# Fitting a minibinder to a DUF2750 domain-containing protein

How do you grip a surface where greasy side chains lie among charged ones? Covering the former is usually favorable, but burying the latter costs them their water. A largely helical site on a DUF2750 domain-containing protein from Eubacteriales poses this problem.

The target: MSKQTPKQQSLCNNKFDGLMNAAPHKRYKSFTVTVADWESVWLDCDPNQPLPDEGVISVWPEEMFAAAVCMDKPFFKMDVRDFCDLLEAHPDATIHVFPNGKNWTDTAAEDLLEDVLEELDRVE

The starting minibinder, 89 residues long: QLAPNESELIIDLKEGTIYRKANVSPQILLDFYLFFLNYTDDENNSFAARAAVMEILKKLFADYEPDFEFFVDPDEEKGLLRFRARLKQ

Every structure and outcome here is computed, with nothing measured in a lab. Each variant swaps binder residues in the best design so far, the incumbent, and replaces it only by improving on it.

## 1. T17L and F35D

Do T17L and F35D raise, lower or preserve predicted binding? They lower it sharply.

In the incumbent, T17 on strand 2 touches target R122, while F35 on helix 1 lies against target L11, N14 and K15. The variant cannot be placed reliably. Replacing a packed ring with a charge looks costly, though either swap could be responsible.

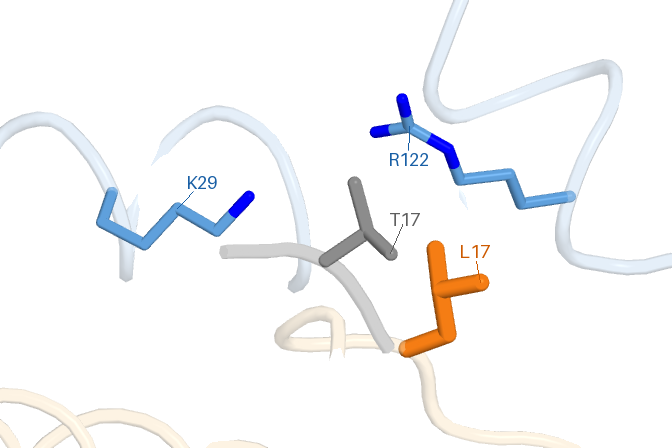
T17L near target K29 and R122, with the old side chain gray, the new one orange and target residues blue. In every panel, a dashed line is a polar contact in that particular model; the text follows the consensus of the predictions, so the two can differ.

## 2. Y64L

Does Y64L compromise predicted binding relative to the incumbent? Yes, severely.

Y64, on helix 2, rests against target K7 and L11. With leucine, no convincing complex emerges. Greasiness alone seems insufficient here, so tyrosine's reach, flat ring or hydroxyl may matter.

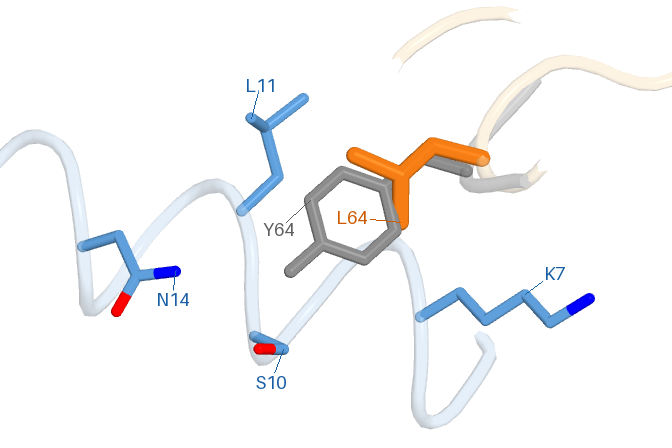
Y64L beside target K7, S10, L11 and N14.

## 3. D31E and L37Q

Are D31E and L37Q deleterious to modelled binding? Yes, strongly.

On helix 1, D31 forms a salt bridge with target K15, while L37 touches target K29 and hydrogen-bonds through its backbone to target K26. One swap lengthens an acid and the other makes a packing residue polar. Without a dependable pose, contacts cannot tell us which hurts.

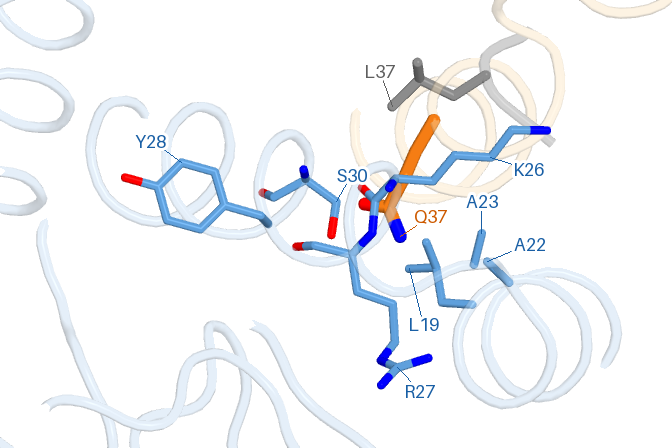
L37Q among target L19, K26 and S30.

## 4. T17S and P26K

Is the variant with T17S and P26K predicted to bind better, worse or the same? Better, and both swaps carry forward.

Serine keeps threonine's contact with target R122. On helix 1, the new lysine touches target W38 as proline did, but also lies against target D37 and hydrogen-bonds to its backbone. That extra reach plausibly helps, although neither swap is tested alone.

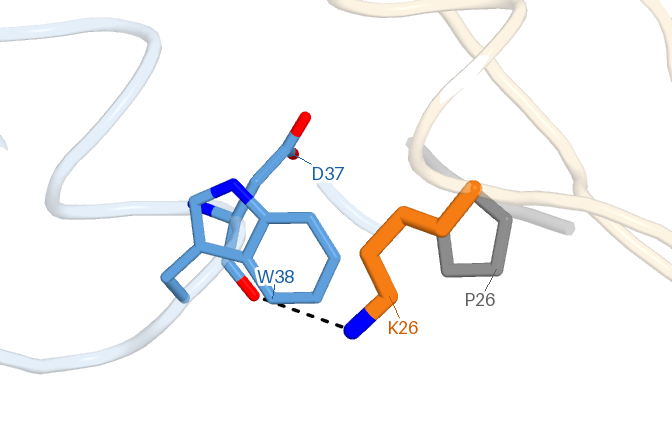
P26K beside target D37 and W38.

## 5. D63A and Y64R

Do D63A and Y64R make the binder stickier? No, it is predicted to be less sticky.

On helix 2, alanine gives up D63's salt bridge to target K7. The incumbent's Y64 meets target L11 and hydrogen-bonds to target N14, whereas arginine only grazes target S10 and L11. A new backbone bond between binder R20 and target E124 apparently cannot compensate.

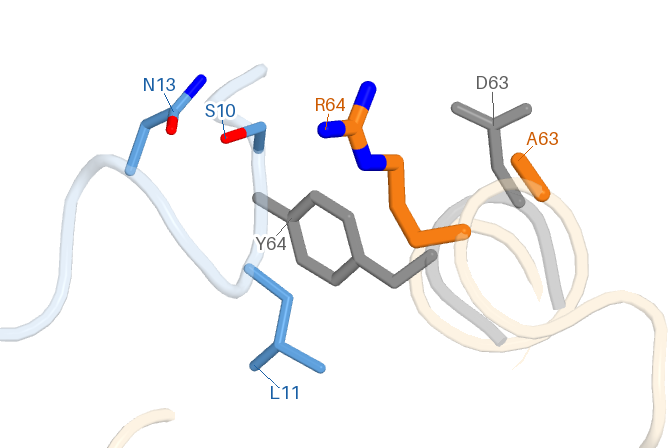
Y64R and D63A with target S10, L11 and N13.

## 6. R20H and L37W

Will R20H and L37W raise, lower or preserve computed binding? They lower it greatly.

R20, on strand 2, forms salt bridges with target D37 and E119 and hydrogen-bonds to target V33's backbone. Shorter, mostly neutral histidine probably cannot do all that, and tryptophan may crowd L37's place. The variant's pose is too uncertain to check either idea.

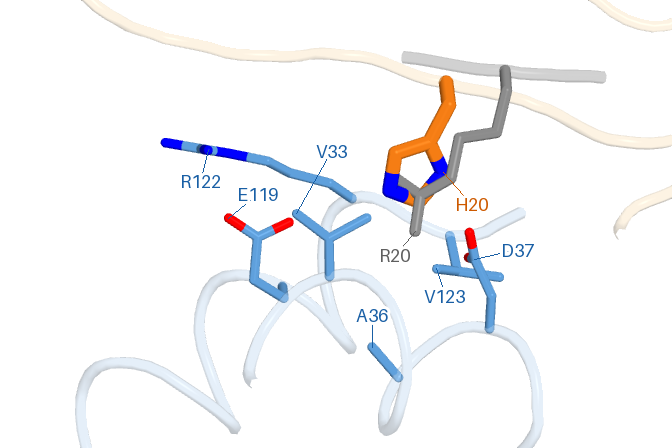
R20H among target V33, D37 and E119.

## 7. K26L and Q27V

Do K26L and Q27V compromise expected binding? Yes, they do.

Valine touches target W38, as Q27 does from helix 1. Leucine stays against target D37 but loses the lysine's backbone hydrogen-bond partner there and its contact with target W38. This suggests that lysine's length and donor group are useful, without clearing valine of blame.

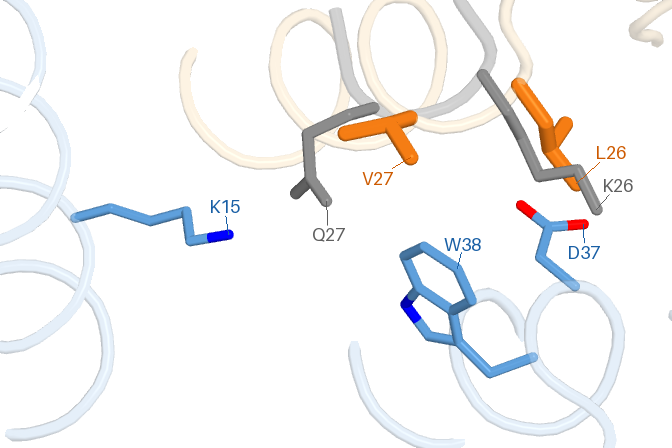
K26L and Q27V near target D37 and W38.

## 8. Y64R

Is Y64R alone deleterious to predicted binding? Yes, it is.

Tyrosine's contacts with target L11 and N14 vanish, and arginine finds no lasting partner. Binder R20 gains a backbone bond to target E124, while binder N38 loses one to target K26. So Y64R hurts even with binder D63 intact, perhaps because a flexible cation cannot replace the ring.

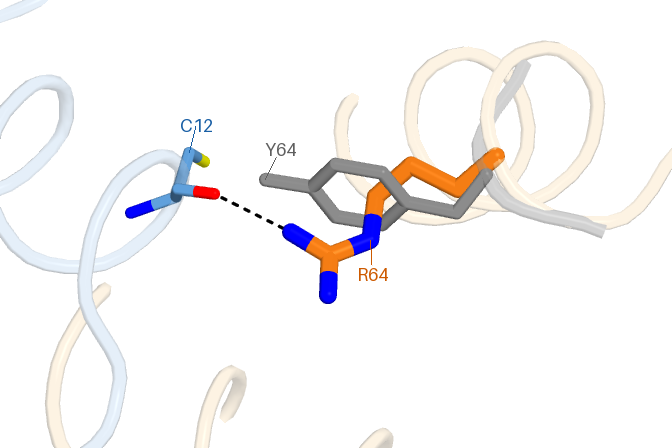
Y64R with target C12.

## 9. R20Y and L30Y

With R20Y and L30Y, is modelled binding better, worse or the same? Far worse.

No trustworthy pose results. Tyrosine lacks the charge that pairs binder R20 with target D37 and E119. On helix 1, L30 nestles against target T34 and W38, where a ring may be too bulky. Either change could explain the drop.

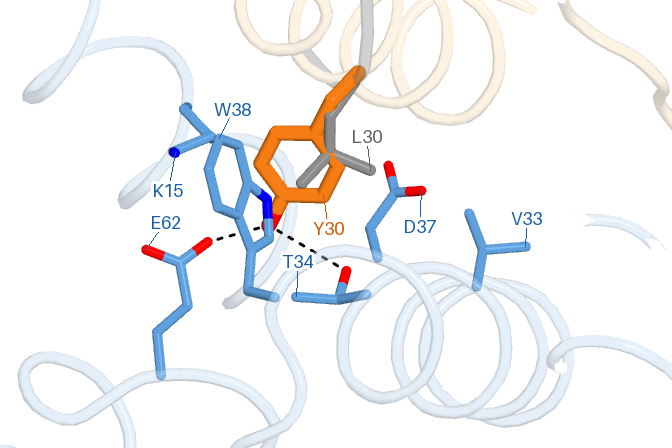
L30Y among target T34, D37 and W38.

## 10. L30T and F35S

Should we expect a stickier binder from L30T and F35S? No, it is predicted to be much less sticky.

Threonine trades packing against target T34 and W38 for a hydrogen bond to target D37. Serine merely brushes target L11, where phenylalanine also covered target N14 and K15. Binder L37 loses packing too, although binder R20 gains backbone bonds. The added polar contacts seem a poor exchange for nonpolar coverage.

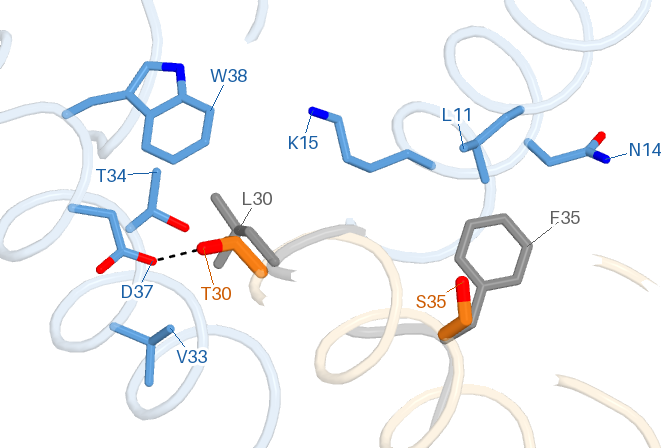
L30T and F35S with target L11, K15, T34, D37 and W38.

## 11. L30D and F35A

Does predicted binding rise, fall or hold with L30D and F35A? It falls steeply.

The variant has no reliable placement, so we reason from the incumbent. Aspartate would put an acid near target D37, and alanine removes the ring covering target L11. Both repulsion and lost packing are plausible.

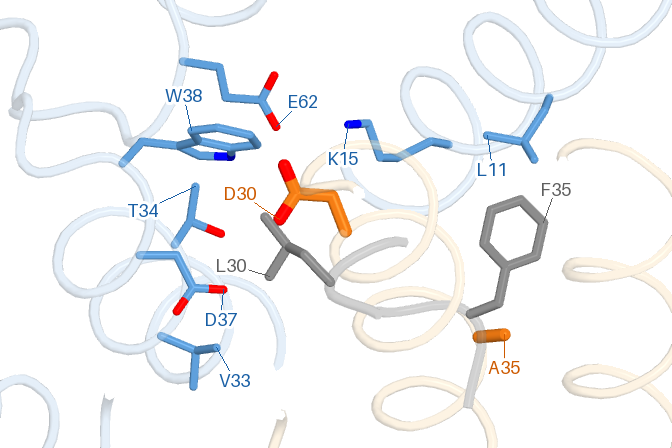
L30D and F35A with target L11, T34, D37 and W38.

## 12. E65Y

Does E65Y compromise computed binding? No, it is an improvement, and joins the incumbent.

In a binder loop, E65 hydrogen-bonds to target Q8. Tyrosine instead lies against both Q8 and L11 of the target. This swap acts alone, so it earns the credit, probably by extending the binder's aromatic cover around that leucine.

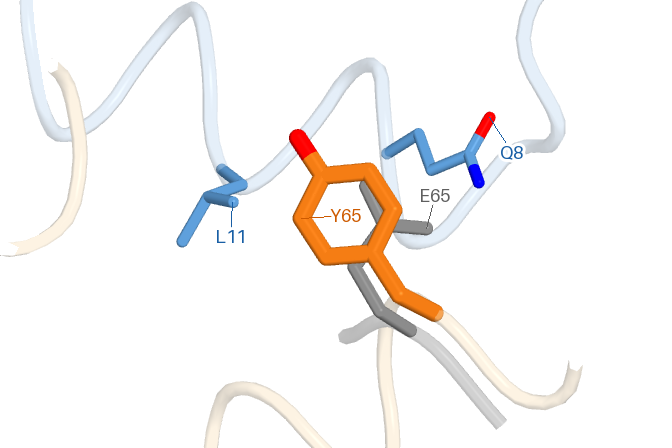
E65Y beside target Q8 and L11.

## 13. F35Y

Is F35Y deleterious to predicted binding? No, it is roughly neutral, so the incumbent keeps F35.

Tyrosine retains packing with target L11 and K15, drops target N14, and hydrogen-bonds to target L11's backbone. Binder D31 also picks up that leucine. The ring seems to do the work, with the hydroxyl bringing no net benefit.

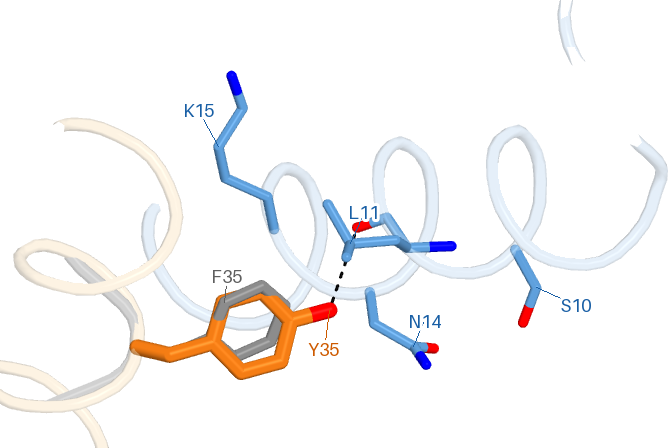
F35Y beside target L11, N14 and K15.

## 14. L37S

Would you expect L37S to bind better, worse or the same? Worse, by prediction.

Serine keeps the backbone hydrogen bond to target K26 but loses leucine's packing against target K26 and K29. Binder Y33 and N38 also lose contacts with those lysines. Lysine has a hydrocarbon stem, which serine is probably too small and polar to cover.

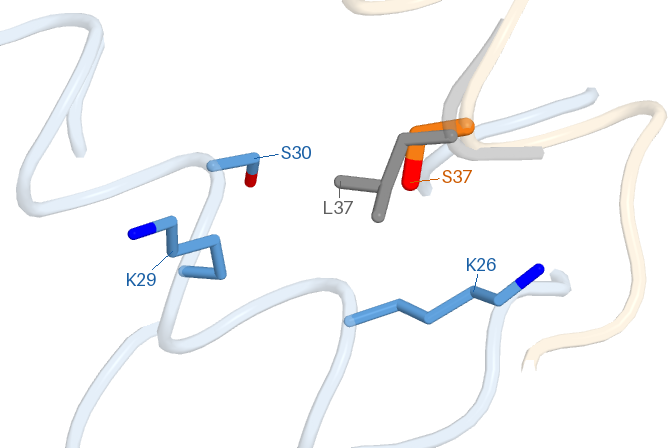
L37S near target K26, K29 and S30.

## 15. D31L and L37Y

Do D31L and L37Y make the modelled binder stickier? No, less sticky.

Leucine replaces the salt bridge to target K15 with packing against target L11 and K15, and tyrosine preserves L37's contacts. Elsewhere, binder L34 gains target K15, but binder Y33 and Y65 lose target K29 and L11, respectively. These mixed changes offer no clear cause.

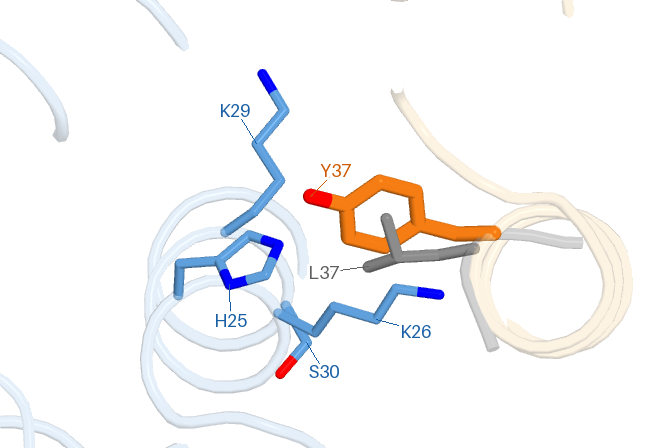
L37Y near target H25, K26, K29 and S30.

## 16. R20V and L37F

Do R20V and L37F raise, lower or preserve expected binding? They lower it drastically.

The incumbent's R20 now adds backbone bonds with target R122 and E124 to its salt bridges. Valine cannot pair with acids, which makes it a natural suspect, but the pose is unresolved and phenylalanine may contribute.

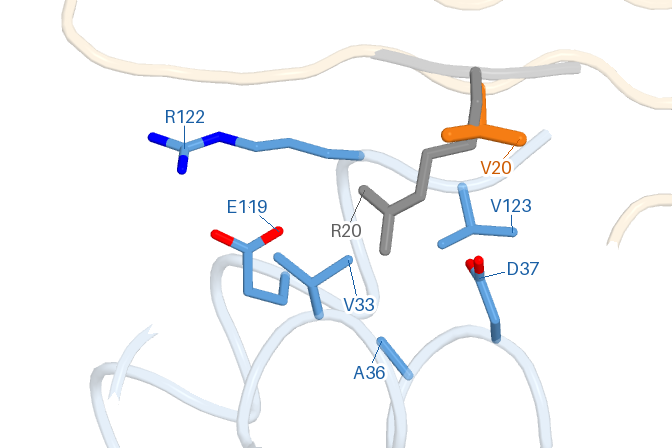
R20V among target V33, D37, E119 and R122.

## 17. L30V

Does L30V compromise predicted binding? Yes, it does.

Valine touches target D37 instead of target T34 and W38, while binder S17 gains a hydrogen bond to target R122. Since both side chains are nonpolar, leucine's advantage probably lies in its length and shape.

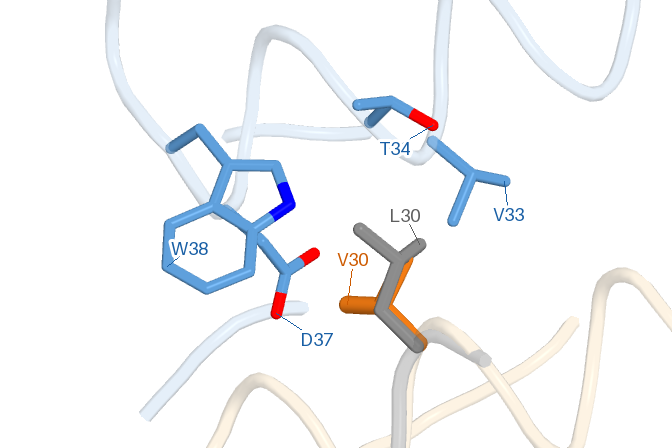
L30V among target V33, T34, D37 and W38.

## 18. D31Y and N38I

Are D31Y and N38I deleterious to computed binding? No, the pair is advantageous, and both carry forward.

Tyrosine exchanges the salt bridge for packing against target L11 and K15. Farther along helix 1, isoleucine keeps the backbone bond to target K26 and adds contact with target G18 and L19. Binder L34 gains packing against target K15, while binder L37 loses it against target K26. Broader nonpolar coverage is a likely reason, but we cannot divide the credit.

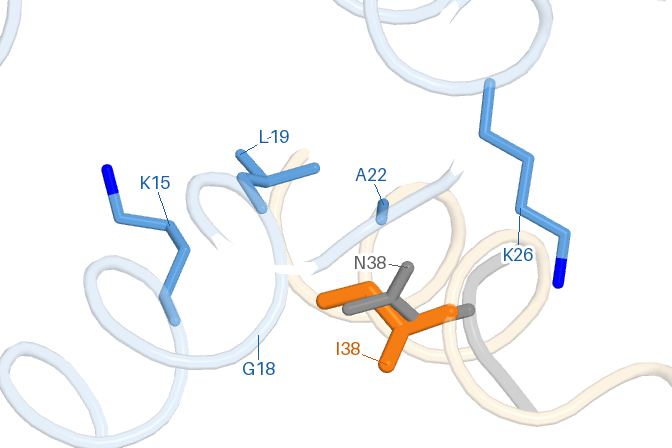
N38I beside target G18, L19 and K26.

## 19. L37D

Is L37D predicted to be better, worse or the same for binding? Worse.

An acid near lysines might seem attractive, yet aspartate forms no salt bridge. It keeps the backbone bond to target K26 and loses packing against target K29 and S30, while binder I38 loses its own bond to target K26. As with serine, missing hydrocarbon probably explains the cost.

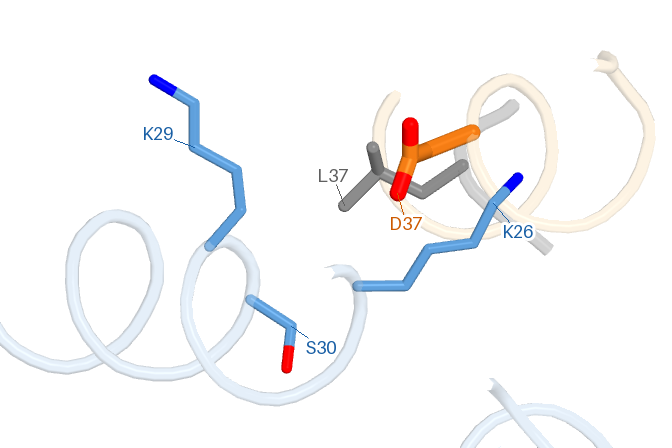
L37D near target K26, K29 and S30.

## What does this target want?

The best design is variant 18, which carries T17S, P26K, D31Y, N38I and E65Y. It has a confidently modelled interface and is predicted to bind far better than the start.

Its sequence: QLAPNESELIIDLKEGSIYRKANVSKQILLYFYLFFLIYTDDENNSFAARAAVMEILKKLFADYYPDFEFFVDPDEEKGLLRFRARLKQ

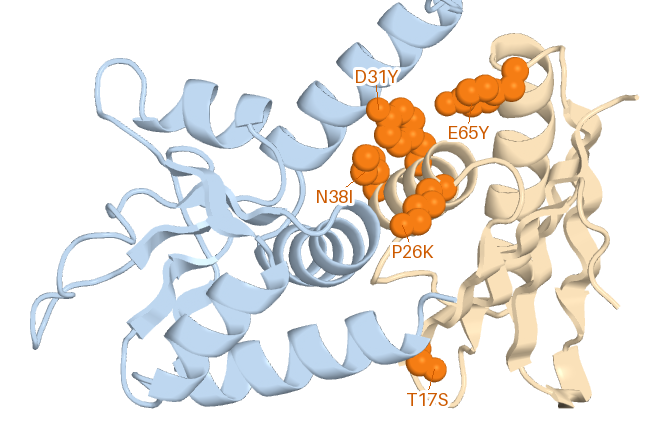
The final complex, with the target pale blue, the binder pale orange and side chains that differ from the start as orange spheres.

The predictions favor a well-fitted nonpolar face on binder helix 1: leucine at 30 against target T34 and W38, an aromatic ring at 35 over target L11 and K15, and leucine at 37 along target K29. They also favor tyrosines at binder positions 64 and 65, around target L11. Binder Y31 and I38 are supported as a pair, as are binder S17 and K26.

Positive charge appears useful where it has a partner, with binder R20 meeting target D37 and E119, and binder K26 reaching target D37's backbone. Every variant lacking R20 fares far worse, though each carries a second swap.

The predictions argue against shortening the binder's L30, making its L37 small and polar, or replacing its Y64 with leucine or arginine. On evidence from paired swaps, they also discourage removing the ring at 35. And a target lysine need not call for an acid, since here the favored designs often pack against it.